# Designing a Minibinder for Immunity Protein 51

The target is Immunity protein 51, with this sequence: MAHPDDFSALEPVRFVAGITASSIIYSPGGPEYHGHSSVLDAHGIEGSGYDFTGALQAVLTDRSPESMSAVGFDPEAGMVSVYGNDTDALLVAAKELHTLIVDAAALDAALHRAAELGFED

The binder starts from this sequence: SKLSKKEKKELQDIVNREFRIFLMFSSEVNKVLDLLPGEVQELTKSILQSIFNAFQAIKAAIKQ

Co-folded model of the target and the binder:
């Protein structure tokens, strides 16, 4: 089973332990936003919590459909929020989200895939 | 459905925000839960689960 300490290397993704559900959260717009600007411009988006959530949903659908079905999504313009009781699924989601944050090529591919799968708003 | 597209979006945004607040509240309760008598722990978990379930029902109803 995933432990809260397993999330510590995934900053700026943060883990929030809870009773009815745990969650991971991420507030876009930090240093990663500067490194992604050409990708965001190419896709015509601002890099909101909704944008990152769509990219994450696409990656999870392709790479870990079990985790995709085990979690809920509660995004805001300023925050990605993924919640659930399966901490292993949350860790998978956190790792994929972290990759999208630190790897512009991964984000670019995920945004293309999100458009194909209909995970864009 | 009885709601316009704009009304659904506005309501979804409100509910998503309130749900995040609820999850953060639950996280704070979780930090002290082990300090409570066992009967209070179980009652607290039951109440929070009911609120969680209500949010899930509300979110589902808005999508329809």
């Amino acid at each position: 089973m995933a432990h809260p300490d397993d999330f510590s290397a995934l900053e700026p993704v943060r883990f929030v332990a809870g009773i009815t559900a745990s969650s991971i959260i991420y507030s876009p717009g930090g240093p990663e936003y500067h490194g992604h600007s050409s990708v965001l411009d190419a896709h015509g988006i601002e890099g909101s919590g909704y944008d990152f959530t769509g990219a994450l949903q696409a990656v999870l659908t392709d790479r870990s459909p079990e985790s995709m079905s085990a979690v809920g999504f509660d995004p805001e313009a300023g925050m990605v929020s993924v919640y659930g009781n399966d901490t292993d699924a949350l860790l998978v989601a956190a790792k994929e989200l972290h990759t999208l944050i630190v790897d512009a090529a991964a984000l670019d591919a995920a945004l293309h895939r999100a458009a194909e799968l209909g995970f864009e708003d | 459905s009885k709601l316009s597209k704009k009304e659904k979006k506005e309501l979804q945004d409100i509910v998503n925000r309130e749900f995040r607040i609820f999850l953060m509240f639950s996280s704070e309760v979780n930090k002290v839960l082990d300090l409570l008598p066992g009967e209070v722990q179980e009652l607290t978990k039951s109440i929070l689960q009911s609120i969680f379930n209500a949010f899930q029902a509300i979110k589902a109803a808005i999508k329809q």

All structures and binding effects described here are predicted by computer, and none has been measured in a laboratory.

## Around the target's Tyr83 and Thr20

The first round tries F19R, which leaves the binder less likely to bind, by the model. Phe19, on the binder's first helix, rests against the target's Asp74 and Tyr83, whereas the arginine variant has no reliably predicted pose. Although Asp74 offers an opposite charge, an aromatic ring seems to suit this surface better.

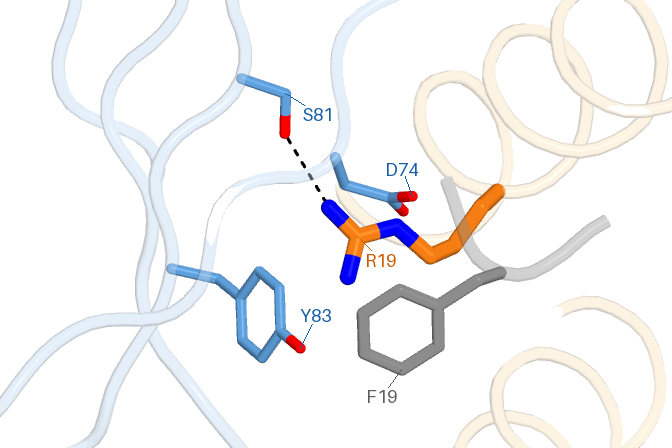
F19R beside the target's Asp74, Ser81 and Tyr83, with the old side chain gray, the new one orange and target residues blue. These views use one predicted model apiece and draw its polar contacts as dashes; the text follows the consensus of the predictions, so the two can differ.

With F52H, on the second helix, the model finds binding more likely. The binder's Phe52 lies against the target's Thr20, Ala21 and Tyr83. Histidine keeps only the Thr20 contact but adds a hydrogen bond to it, suggesting that a polar ring is a better partner for threonine. Elsewhere, the binder's Arg17 now meets the target's Glu76, and its Arg20 gains a backbone hydrogen bond with the target's Asp74. F52H enters the parent sequence, the best design so far, on which the next change is made and against which it is judged.

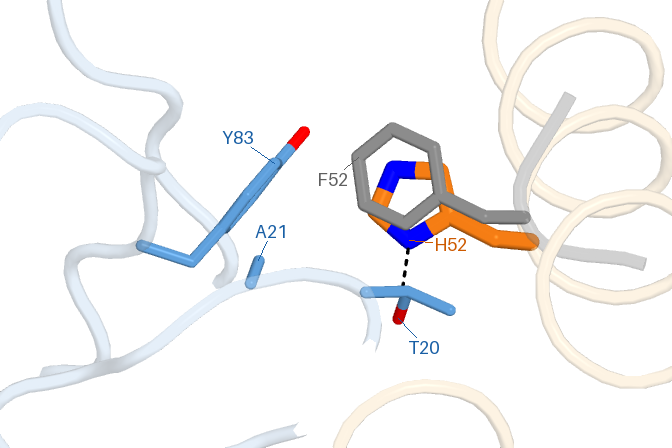
F52H with the target's Thr20, Ala21 and Tyr83.

## The target's loops at Asp74 and Ile19

R20I makes binding far less likely, according to the model. In the parent sequence, Arg20 on the first helix touches the target's Met79 as well as bonding with its Asp74. The isoleucine variant cannot be placed with confidence. A short, branched hydrocarbon probably substitutes poorly for a long, positive side chain beside this acidic loop.

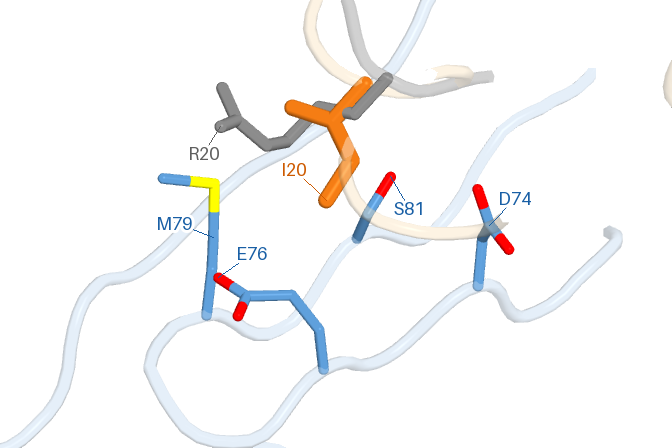
R20I among the target's Asp74, Glu76, Met79 and Ser81.

Next comes N16D, and the model rates the variant much less likely to bind. The binder's Asn16, a helical turn from Arg20, sits against the target's Asp74 and hydrogen-bonds to the backbone of Pro75. No dependable pose emerges with aspartate. It has nearly the same shape, so the likely problems are the missing amide donor and a negative charge next to Asp74.

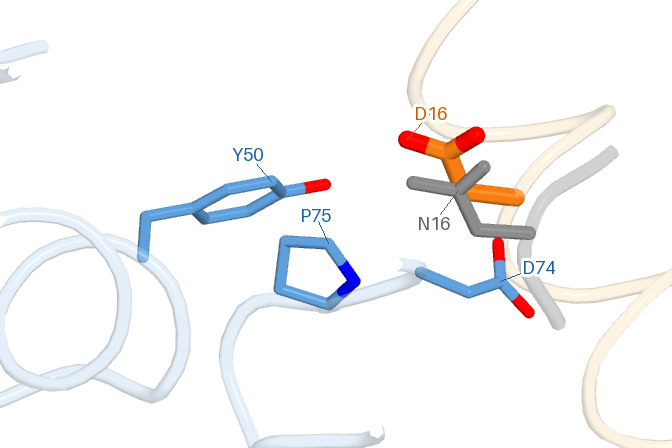
N16D near the target's Tyr50, Asp74 and Pro75.

For H52E, the modelled chance of binding falls steeply. The binder's His52 both touches and hydrogen-bonds to the target's Thr20, while the glutamate variant has no trustworthy placement. Since phenylalanine and histidine both allow a defined interface, this position may need a ring, or may tolerate negative charge poorly.

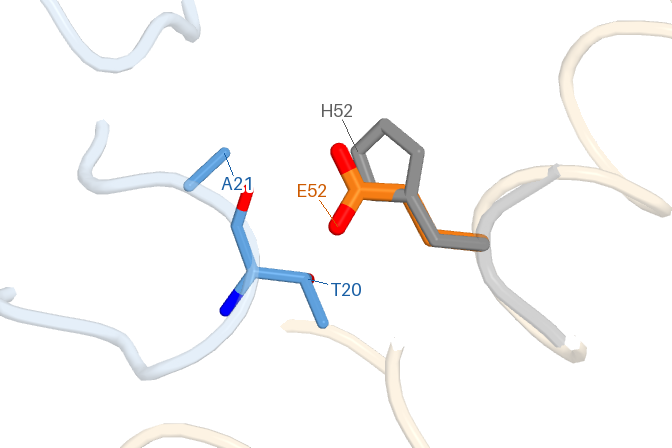
H52E, laid onto the earlier design's pose, with the target's Thr20 and Ala21.

The R20M variant is far less likely to bind, by the model. Its pose is too uncertain to show whether the contacts with the target's Asp74 and Met79 survive. Methionine is long and flexible, yet it fares badly just as isoleucine does, which points to arginine's charge or hydrogen-bonding ability as the useful feature.

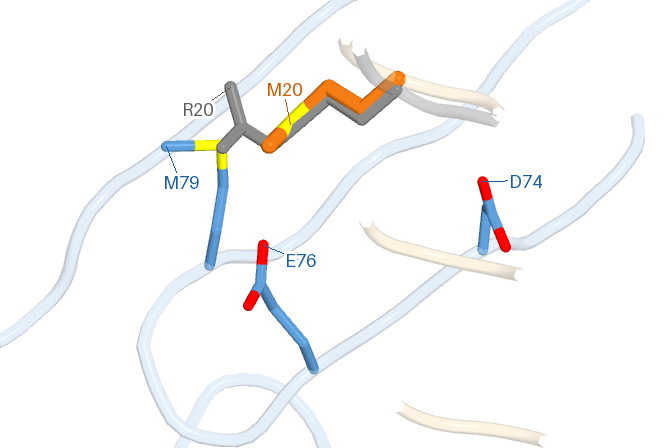
R20M alongside the target's Asp74, Glu76 and Met79.

L33P lowers the predicted likelihood of binding. Leu33, late in the binder's first helix, leans on the target's Ile19, but proline holds no lasting contact with the target. Besides removing a hydrophobic contact, proline may disturb the helix, because it lacks the backbone NH that helical hydrogen bonds require.

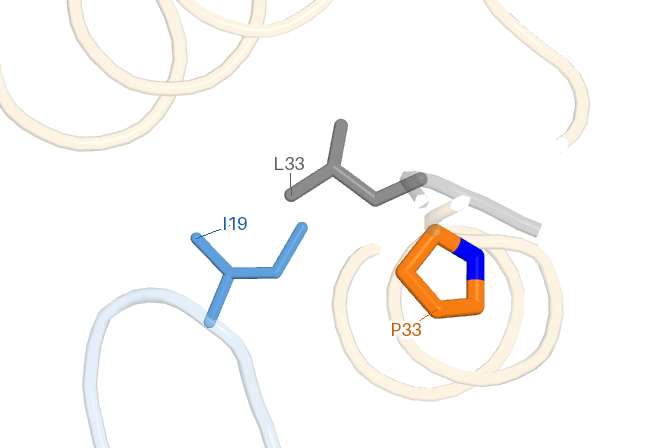
L33P and the target's Ile19.

After N16K, the model sees binding as much less likely. In place of the binder's Asn16 contacts with the target's Asp74 and Pro75, there is no reliable pose at all. Both charges have now fared badly here, so the position seems to depend on a compact, neutral hydrogen-bond donor more than on attraction to Asp74.

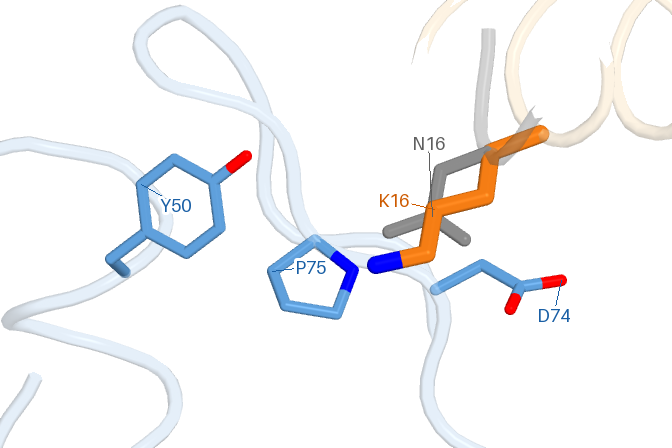
N16K with the target's Tyr50, Asp74 and Pro75.

## The target's Tyr50

D13M gives a design that is less likely to bind, by the model. Asp13, on the binder's first helix, hydrogen-bonds to the target's Tyr50, whereas methionine only rests against it. The binder's Asn16 also loses its bond to the target's Pro75 backbone. Nonpolar contact apparently cannot replace the pairing of a carboxylate with tyrosine.

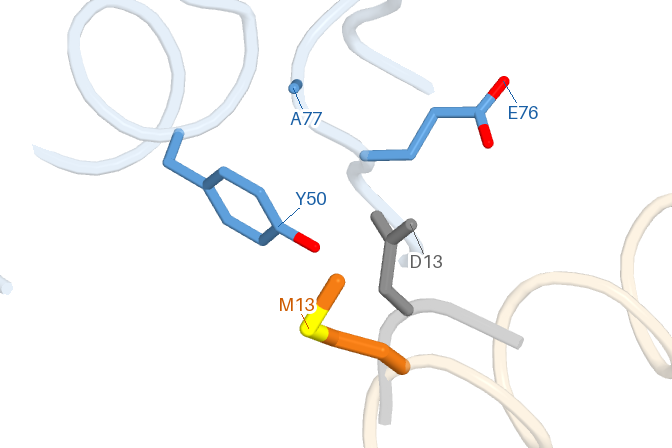
D13M near the target's Tyr50, Glu76 and Ala77.

One turn earlier on that helix, K9H makes binding less likely in the prediction. Lys9 of the parent sequence lies against the target's Tyr50 and forms a salt bridge with its Asp121. Histidine, shorter and mostly uncharged, keeps only the tyrosine contact. The binder's Asp13 gains packing against Tyr50, but its Arg20, Leu23 and Leu33 lose their respective links to the target's Asp74, Tyr83 and Ile19, so the cost may extend beyond the salt bridge.

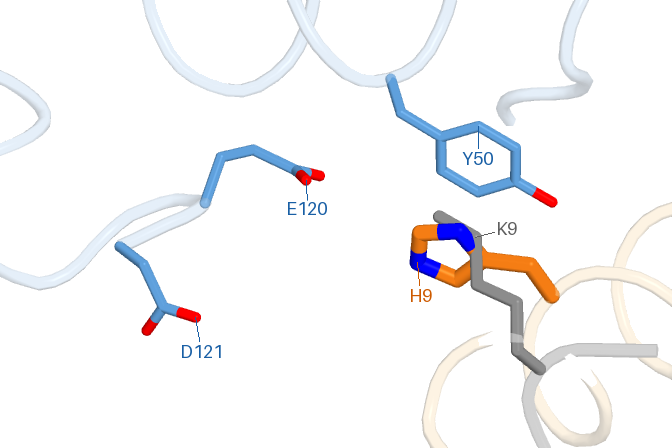
K9H beside the target's Tyr50, Glu120 and Asp121.

## Along the binder's first helix

In the F22L round, the model judges the binder more likely to bind. Its Phe22 only grazes the target's Thr20, and leucine makes no persistent contact. Meanwhile, the binder's Ser26 gains a hydrogen bond to the target's Ile19 backbone, and its Arg20 loses the backbone bond with the target's Asp74. This exchange does not clearly explain the gain. The parent sequence now carries F22L and F52H.

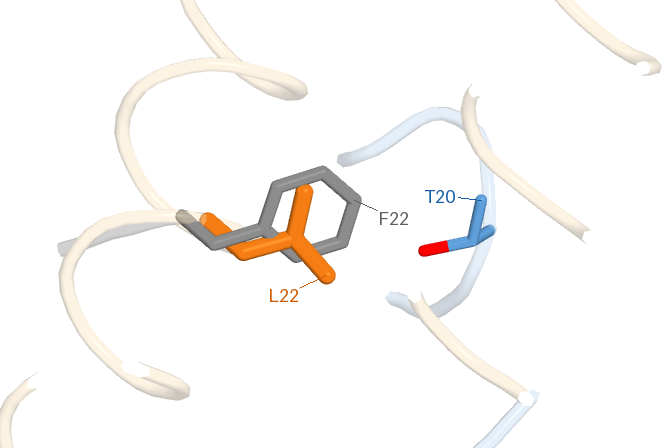
F22L and the target's Thr20.

With D13A, predicted binding becomes less likely. Alanine cannot make aspartate's hydrogen bond and scarcely reaches the target's Tyr50. The binder's Arg20 trades a hydrogen bond to the target's Ser23 for a backbone bond with Asp74 and a salt bridge with Glu76, while the binder's Ser26 goes from bonding with the target's Ile19 to merely touching it. Both replacements of Asp13 lose the Tyr50 hydrogen bond, which supports its importance.

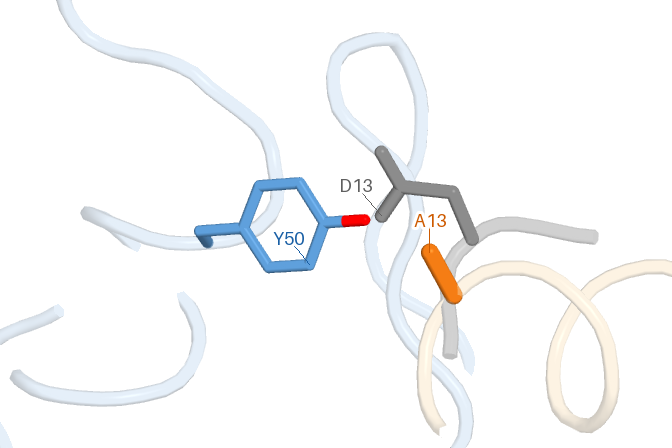
D13A and the target's Tyr50.

## The target's stretch from Val16 to Ala21

S26D raises the likelihood of binding, by the model. The binder's Ser26 hydrogen-bonds to the target's Ile19 backbone. Aspartate keeps that link, bonds to both backbone and side chain of the target's Thr20, and nestles against Gly18 and Ile19. A carboxylate can accept hydrogen bonds from several directions, which plausibly suits this loop's backbone NH groups and threonine hydroxyl. The binder's Arg20 also regains its backbone bond with the target's Asp74, and its Asn30 picks up the target's Gly18. S26D joins the parent sequence.

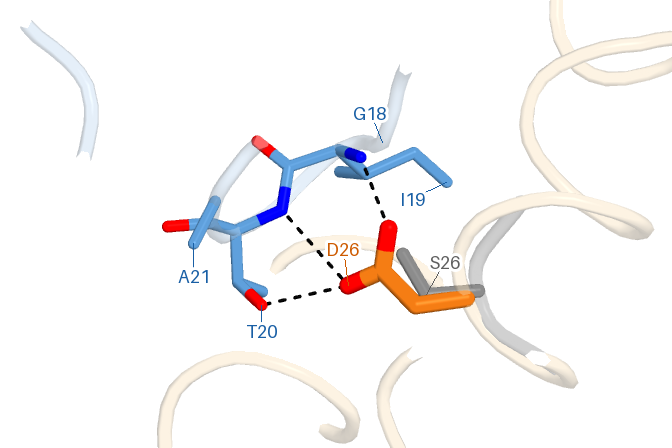
S26D with the target's Gly18, Ile19, Thr20 and Ala21.

At the neighboring position, S27L leaves the design far less likely to bind in the model. The binder's Ser27 hydrogen-bonds to the target's Ala17 backbone, while leucine presses on Val16 instead. Further away, the binder's Asp13, Asn16 and Arg20 lose hydrogen bonds to the target's Tyr50, Pro75 and Ser23, respectively. The bulkier side chain may be shifting the whole helix.

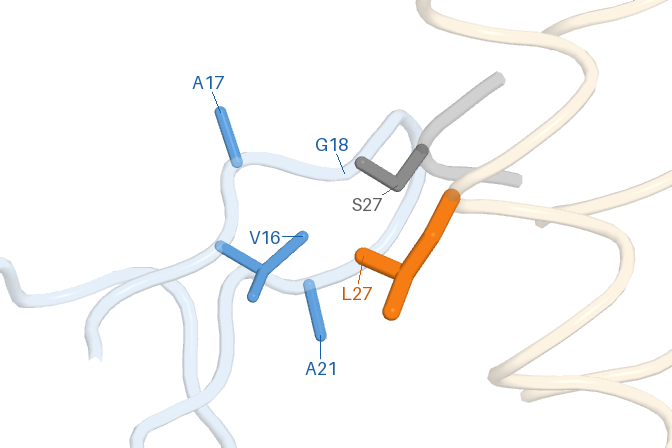
S27L among the target's Val16, Ala17, Gly18 and Ala21.

The N30L variant is about as likely to bind as the parent sequence, by the model. The binder's Asn30 lies against the target's Gly18 and Ile19, and leucine covers these and Ala17 too. The amide seems dispensable, but the added contact brings no clear benefit, and the change is not kept.

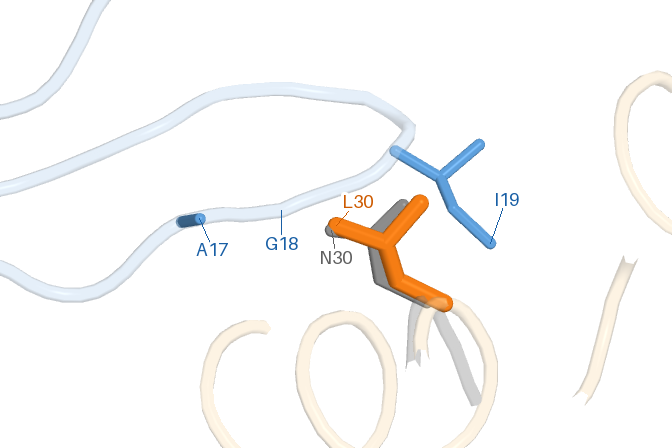
N30L beside the target's Ala17, Gly18 and Ile19.

L22F restores the starting residue, and the model finds binding more likely. The binder's Leu22 has no stable target contact, and phenylalanine just brushes the target's Thr20, too little to explain the result. The opposite change helped before Asp26 was present, so the preference at position 22 may depend on this neighbor a helical turn away. Phe22 returns to the parent sequence, alongside Asp26 and His52.

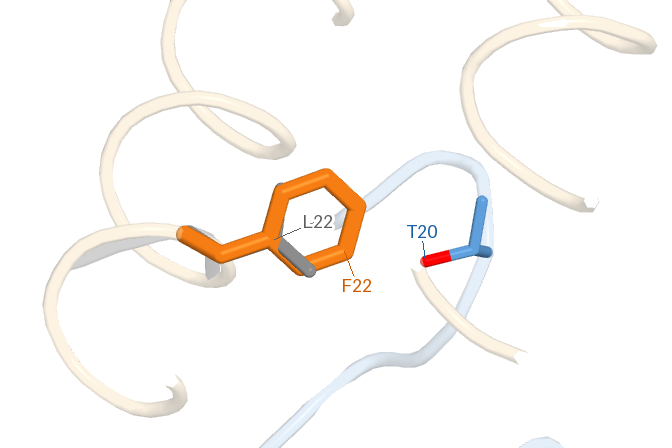
L22F and the target's Thr20.

## Binder positions 16 and 30

N16H leaves the predicted likelihood of binding essentially unchanged. Like asparagine, histidine sits against the target's Asp74 and hydrogen-bonds to the Pro75 backbone, consistent with a need for a largely neutral donor. The binder's Lys59 gains packing against the target's Asp74 and a hydrogen bond to Tyr83, while the binder's Arg20 loses its backbone bond with Asp74. The parent sequence keeps Asn16.

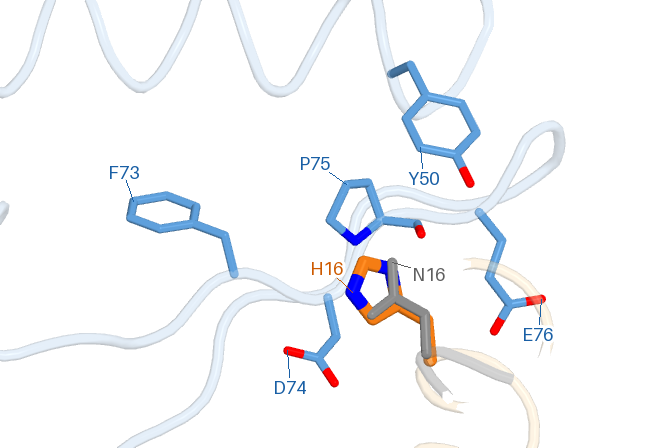
N16H with the target's Tyr50, Phe73, Asp74, Pro75 and Glu76.

With N30V, the design is less likely to bind, by the model. Valine preserves asparagine's contacts with the target's Gly18 and Ile19, and the binder's Arg20 gains one with the target's Ile25. However, the binder's Ser27 loses its bond to the target's Ala17 backbone. Because leucine is tolerated, the trouble is probably valine's branching close to the backbone, which suits helices poorly. Asn30 stays.

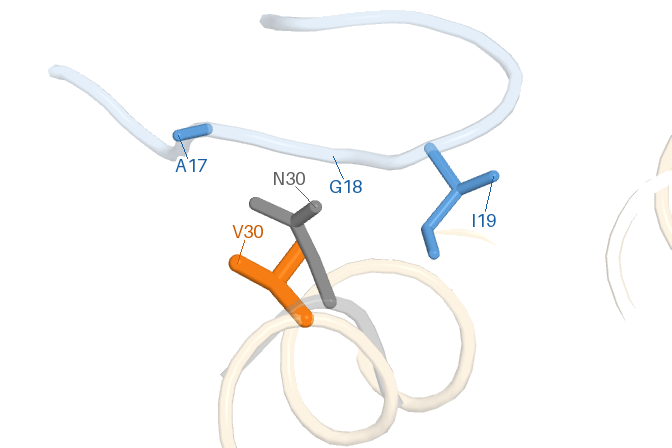
N30V near the target's Ala17, Gly18 and Ile19.

## The whole interface

The best design differs from the start by S26D and F52H. It has a confidently predicted interface and is far more likely to bind than the starting design, by the model.

Its sequence is: SKLSKKEKKELQDIVNREFRIFLMFDSEVNKVLDLLPGEVQELTKSILQSIHNAFQAIKAAIKQ

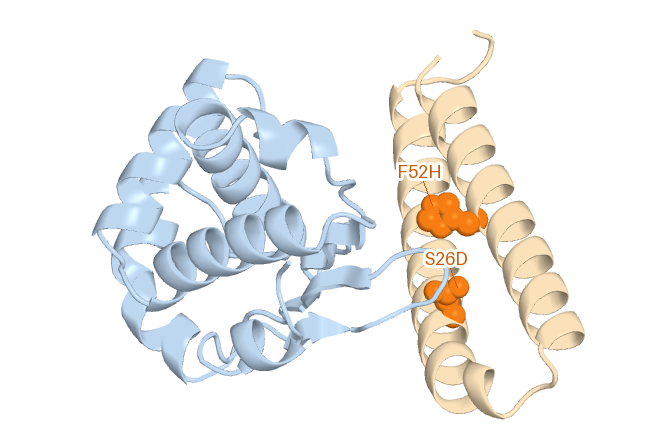
The final complex, with the target pale blue, the binder pale orange and the changed side chains, Asp26 and His52, as orange spheres.

The predictions favor a binder that engages two target loops with well-placed polar groups. At the loop around the target's Thr20, they favor a carboxylate at binder position 26, a small hydrogen-bonding serine at 27 and a polar ring at 52. The target's Ile19 is surrounded by the binder's Val29, Asn30, Leu33, Lys45 and Leu48. Of these, only positions 30 and 33 are tested: the first accepts asparagine or leucine, and the second prefers leucine to proline.

Around the target's Asp74, the model prefers a neutral donor such as asparagine or histidine at binder position 16, an aromatic ring at 19 and arginine at 20. Toward the target's Tyr50, it favors a hydrogen-bonding aspartate at 13 and lysine over histidine at 9.

The predictions weigh most heavily against aspartate or lysine at 16, hydrophobic replacements at 20, a bulky leucine at 27 and glutamate at 52. They also disfavor nonpolar side chains at 13, arginine at 19, and poor helix formers such as valine at 30 and proline at 33.